Tuning a minibinder against a bacterial RNA methyltransferase

An arginine, its positive charge set among hydrophobic and polar neighbours, was the landmark of the site studied here. The target was a bacterial RNA 2′-O ribose methyltransferase substrate binding domain-containing protein, and the binder was a helical miniprotein of 79 residues. All structures and binding effects were computed rather than measured, and they may be mistaken.

Target sequence: MNQKTTGFKKTRPDRVRKQYKKQEEFTLYGWNACMSAFKARPESLLRLFFSRAQSAQLKEVKTFCGEKKLPYRQLDQESLNKVASGIHHEGVVMVVRPLLPESVHRLIRGKMSDKGLVVALDGIDNPHNQGAILRTCAFFGVEGLMVPGNGKVSAIPSSAARMAEGGLEQVRVFTSTDLSSSLRDCREQGWFVVGADLNSKETLFNAKIKFPAVVVMGNEQEGLSSRIKQRCDTLVRVPGKGSLQSLNVSVAAGIILAEMDRRRKTPNKN

Starting binder: MRERLRRLLERVRELLRRYGGLEVEELFSYAYYGDKAAEMGYKEQARALYRLARSIARSLGLEEVEEVLDEMMEVVERS

In silico complex, binder last:
């Protein structure tokens, strides 16, 4: 009597936790994402696809491909849509070796500057929000972005990298297998942990904040989990008028980061 | 300065009215909160938020919005 059965398990066999092979390729699309990667790490380029409209502006990249014997192909719009898996490619797609994230242990063991600033994401799953937050991290020169992961795959999908407009090349990304434990370890190293929370009585502008700091942004709908709130030295909200819905999480992150950046650039007061 | 920034923010709203999407909403939100920071006397925060809005406007190709945000930054600079 073997089996069965049975069907009691509805999930597909390969959806259970399994160890992924190290990712070897990542698709970048959109002008700023592709050109930022090429400028920062040209040796990571594997293949180039482009529209006729972009051909002249890609002369330097095509010359590099020729010299390195890398494939490059002009494609029509429909074919570019397929390679990018979307329409927002702006006539350029680059397949590259991925920027794999570092283990968060490297961040925690390292030296953070006295004015260091890191962002941690607790359950931010929407690629638009991931990309917008990463773009904003790059804009303010945040030292690191902490995300869930194991370091064998890119921390964000291609659509988030597109939205980040080259920010993936400017911000170090660290993976944590357990964000709560990582935040505890950050606090033990003397880092101040700030959580964004809609229900906090403390507003961003009134909160006492120390550096180096980690800003934790919570799930788009549920906010910070209880385990993560327990790790925060303070919880702040972005003040505003709204009967029902607060700001989109990416906007809230931008406002919080602008204030944190202002504070770290102000001469020391204590 | 506050009345000038309010008028400029309304100009941004008007220019954005025919566009939609999350990036447009983000752009306007940063401009709005830039005005709020300016009202509180936080000039550096206001300029940072206006610059963030401007970077979004540039990526969307919205040159008139960029110009208004530049004017808002200049108003804060002079105050």

The binder met the target with its second and third helices, and its Glu26 formed a salt bridge with that arginine, Arg135. Each mutant was built on the running best, initially the starting design, and compared with it. Every substitution below belongs to the binder, and every contact partner to the target.

The first mutant combined Y30G and E44K. Tyr30, on the second helix, lay against Val251 and Gly254 and hydrogen-bonded to the backbone of Ser250, while Glu44, on the third, only grazed Arg262. This variant was predicted to bind far less avidly than the running best. It had no reliable pose from which to read contacts. Glycine removes the ring and tends to loosen a helix, and lysine brings a like charge near Arg262, so either could have been responsible.

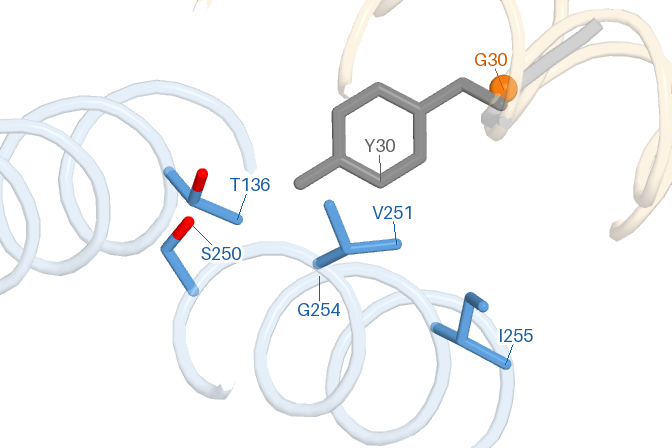
Y30G laid onto the earlier pose near Ser250, Val251 and Gly254, with the old side chain in gray, the new one in orange and target residues in blue. Throughout, dashed lines are the polar contacts of just the one model drawn; only those that persist from model to model count as bonds in the text.

Next came E26T. Besides pairing with Arg135, Glu26 hydrogen-bonded to His128 and Ser250 and touched Val251. Once threonine was in the sequence, computed affinity was lower. The binder could not be placed with confidence. A short, uncharged side chain probably could not reach the polar partners that glutamate had served.

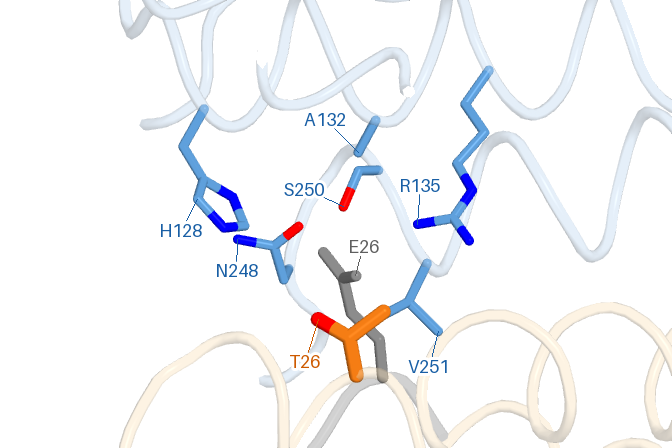
E26T beside the target's His128, Arg135, Ser250 and Val251.

Y33L and I56V were tried together. Tyr33, on the second helix, rested on Leu247 and Ile255, and Ile56, on the third, brushed Arg135. For predicted binding, the pair was detrimental. The pose became uncertain. Both replacements were smaller and may have left hydrophobic surface uncovered, although their effects could not be separated.

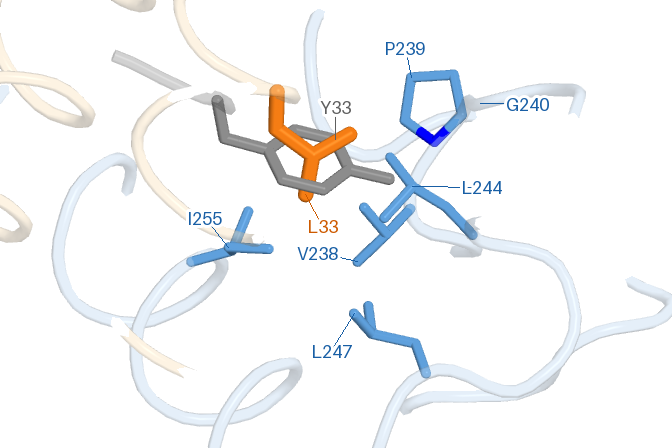
Y33L near the target's Pro239, Leu244, Leu247 and Ile255.

E26R replaced the glutamate that engaged His128, Arg135 and Ser250. The variant was expected to bind less avidly than the running best. No dependable pose emerged. Arginine has ample length, but it would bring a positive charge up to Arg135, suggesting that reach alone was not enough here.

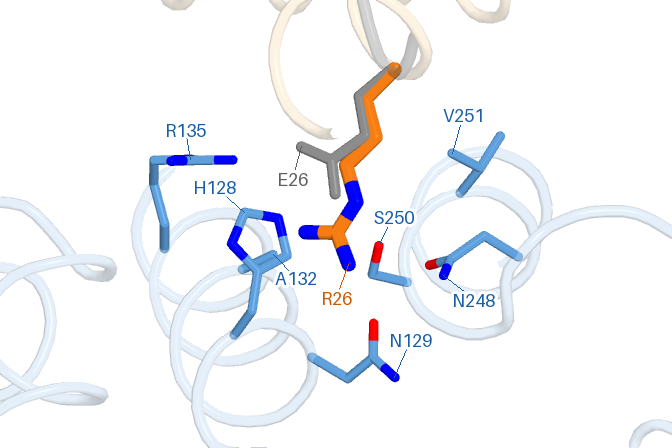
E26R laid onto the earlier pose, with the target's His128, Arg135 and Ser250.

M73I changed a methionine in the fourth helix that had no lasting contact with the target. With isoleucine there, modelled affinity was higher, and this mutant became the running best. Ile73 also stayed clear of the target, so the contacts did not explain the gain. An effect on the binder's own packing was one possibility.

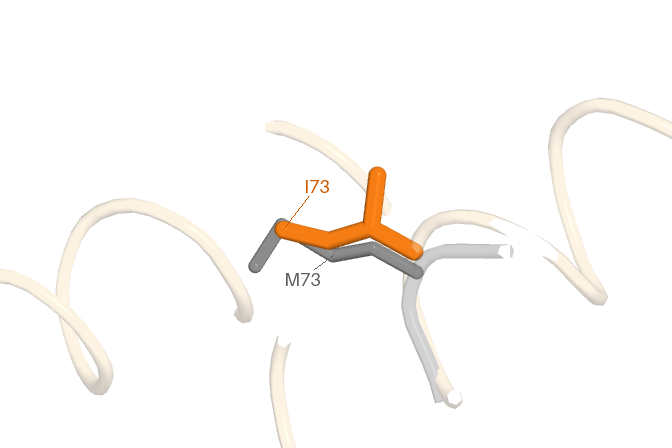
M73I, with no target residue close enough to be drawn.

Q45K altered the third helix, where Gln45 now leaned on Phe205 and hydrogen-bonded to Glu259. For predicted binding, the substitution was strongly detrimental. The complex could not be modelled confidently. Lysine might have seemed a good partner for Glu259, but its charge would also sit near Arg262 and the hydrophobic Phe205 and Ile255, which probably outweighed any attraction.

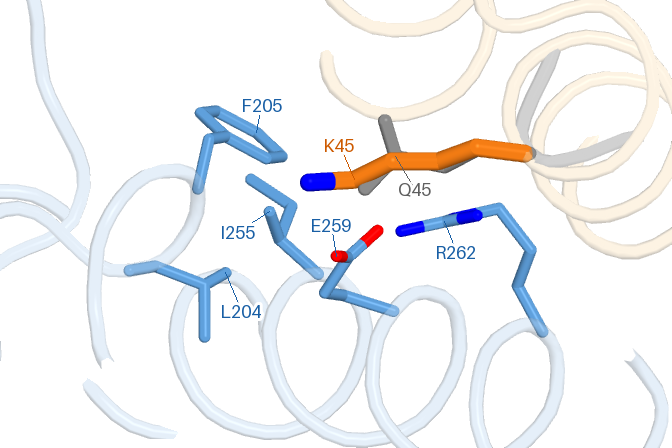
Q45K laid onto the earlier pose, among the target's Phe205, Ile255, Glu259 and Arg262.

Q45M replaced the same glutamine, the one touching Phe205 and Glu259. This variant was predicted to bind far more avidly than the running best, and took its place. Met45 nestled against Phe205, Ala258 and Glu259. Elsewhere, Tyr33 gained a hydrogen bond to the backbone of Pro239, and the binder's loop residue Tyr42 met Arg262. The pocket apparently valued a nonpolar side chain above a hydrogen bond to Glu259.

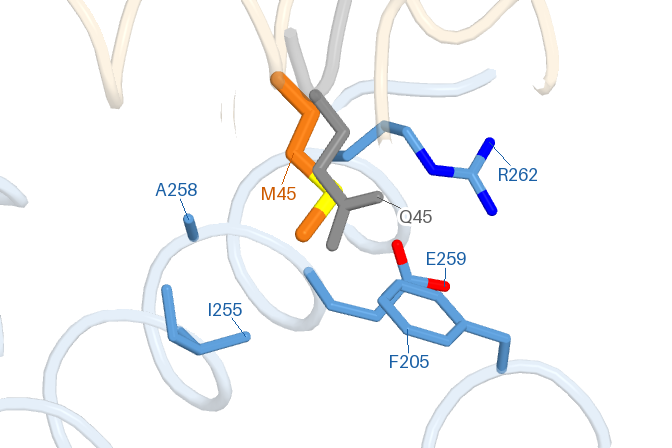
Q45M beside the target's Phe205, Ala258 and Glu259.

E26L followed. In the new running best, Glu26 hydrogen-bonded to His128 and Ser250 and lay against His128 and Val251. Once leucine was in place, computed affinity was much lower. Leu26 touched Met163 instead, as did the binder's Leu22. Met45 traded Ala258 for Ile255, and the recently gained contacts of Tyr33 and Tyr42 disappeared. Leucine's side chain cannot form hydrogen bonds, and losing that anchor seemed to shift the whole binder.

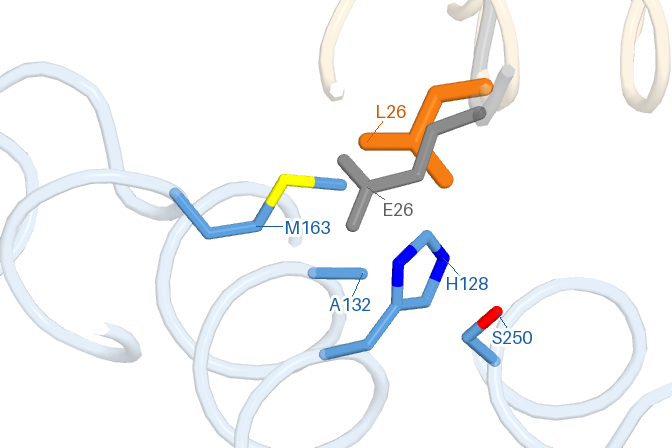
E26L with the old binder laid onto the new pose, near the target's His128, Met163 and Ser250.

The next mutant carried L22Q and Y42W. Leu22, on the second helix, touched His128, and Tyr42 lay against Phe205 and Arg262. For modelled binding, the combination was highly detrimental. Yet Gln22 kept His128 and added a hydrogen bond to Asn129, while Trp42 retained the tyrosine's partners. These contacts did not account for the loss, and neither substitution could be singled out. An extra hydrogen bond was evidently no guarantee of improvement.

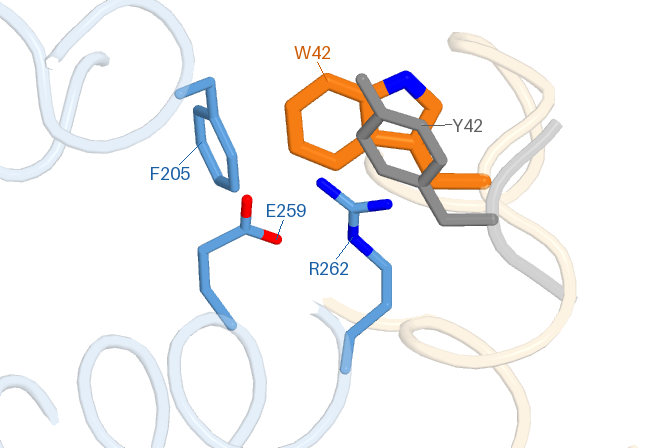
Y42W beside the target's Phe205, Glu259 and Arg262.

F28H changed a second-helix residue with no persistent target contact. The variant was expected to bind about as well as the running best, and was not carried forward. His28 made no lasting contact either, consistent with a position that contributed little to the interface.

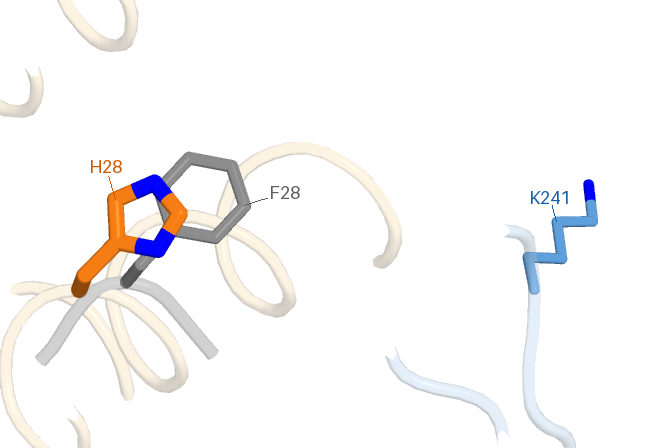
F28H near the target's Lys241.

Y32K was then paired with M45F. Tyr32, on the second helix, touched Lys241, and Met45 sat against Phe205, Ala258 and Glu259. With both in the sequence, predicted affinity was higher, giving a new running best. Lys32 had no stable partner, whereas Phe45 kept methionine's contacts and added Ile255. Glu44 settled against Arg262 and the binder's Ser55 against Phe139. Meanwhile, Glu26 lost its hydrogen bond to His128, the binder's Met40 left Phe205, and Tyr42 left Arg262. Fuller filling of the pocket was a plausible cause, but neither substitution was tested alone.

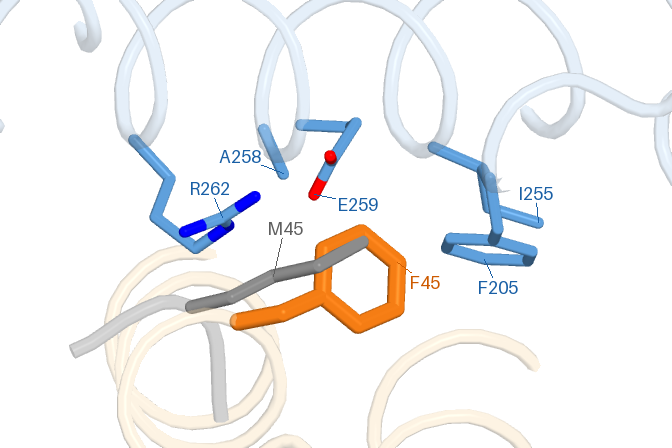
M45F among the target's Phe205, Ile255, Ala258 and Glu259.

F45H and L52K both changed the third helix. Phe45 occupied the pocket beside Phe205, and Leu52 rested on Thr136, Phe139 and Phe140. For computed binding, the pair was severely detrimental. No trustworthy pose was found. Each substitution put a polar group against aromatic surface, and either or both may have been costly to bury.

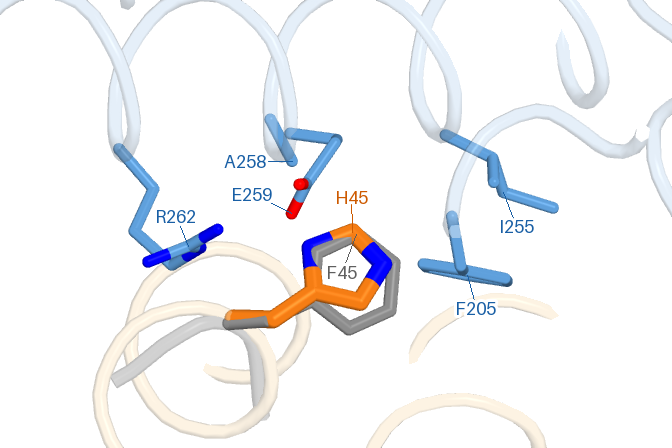
F45H laid onto the earlier pose, near the target's Phe205, Ile255 and Ala258.

Another mutant joined L22F to F45I. Leu22 touched only His128, while Phe45 contacted Phe205, Ile255, Ala258 and Glu259. This variant was predicted to bind more avidly than the running best, and replaced it. Phe22 spread across His128, Asn129, Ala132 and Met163, and Ile45 exchanged Ile255 for Arg262. Glu26 lost its hydrogen bond to Ser250 and its contact with Val251, and Tyr30 drew away from Ile255. The broader footprint of Phe22 may have outweighed these losses, though Ile45 could equally have contributed.

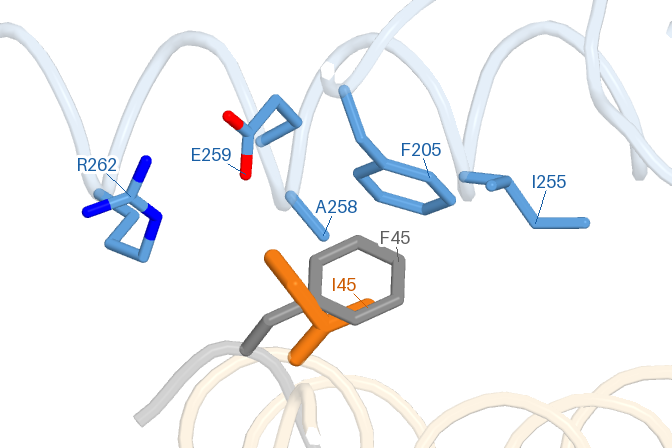
F45I beside the target's Phe205, Ala258, Glu259 and Arg262.

F22L was combined with Y33F. Phe22 covered the patch from His128 to Met163. Tyr33 lay among Val238, Pro239, Leu244, Leu247 and Ile255, and hydrogen-bonded to the Pro239 backbone. Once both substitutions were present, modelled affinity was lower. Leu22 reached only His128, and Phe33, lacking the hydroxyl, kept only Leu244 and Ile255. Glu26 regained Ser250 and Val251, and the binder's Glu23 formed a salt bridge with Arg135, but these gains apparently could not offset the thinner packing. The share of each substitution remained unknown.

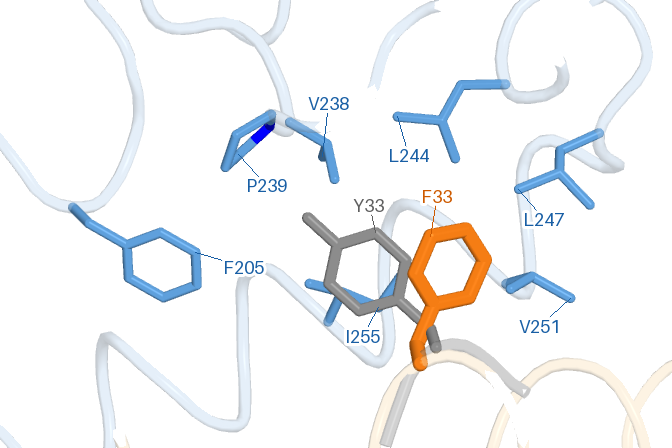
Y33F near the target's Val238, Pro239, Leu244, Leu247 and Ile255.

The best design overall was therefore the mutant that introduced Phe22 and Ile45. It differed from the start by L22F, Y32K, Q45I and M73I, had a confidently modelled interface, and was predicted to bind far more strongly.

Final binder: MRERLRRLLERVRELLRRYGGFEVEELFSYAKYGDKAAEMGYKEIARALYRLARSIARSLGLEEVEEVLDEMIEVVERS

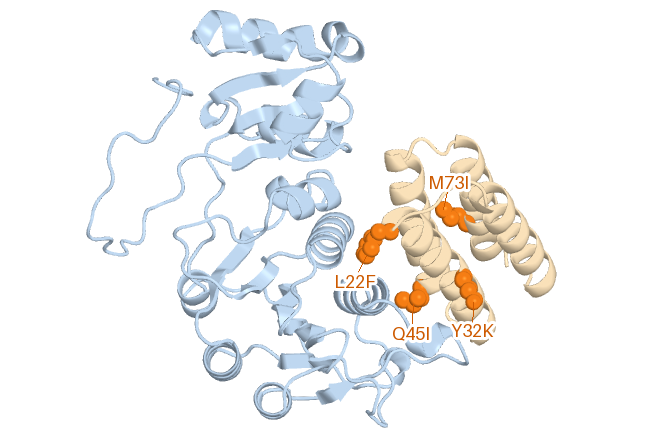
The final complex, with the target in pale blue, the binder in pale orange and the side chains that differ from the start as orange spheres.

On the binder's second helix, the predictions favored glutamate at position 26, facing the target's Arg135, over threonine, arginine or leucine. They also favored keeping Tyr30 and Tyr33, whose rings covered hydrophobic surface while they hydrogen-bonded to the target's backbone, and a broad aromatic at position 22 over His128 and Met163. The evidence for those three positions came only from paired substitutions.

On the third helix, the predictions favored a nonpolar side chain at position 45, against the target's Phe205 and Ala258. Methionine gave the clearest evidence, and phenylalanine and isoleucine both appeared in improved designs. Leu52 seemed best left hydrophobic against Phe139 and Phe140. The changes to avoid were a positive charge at position 26 or 45 and, less certainly, polar groups against the target's phenylalanines or smaller replacements for Tyr30 and Tyr33.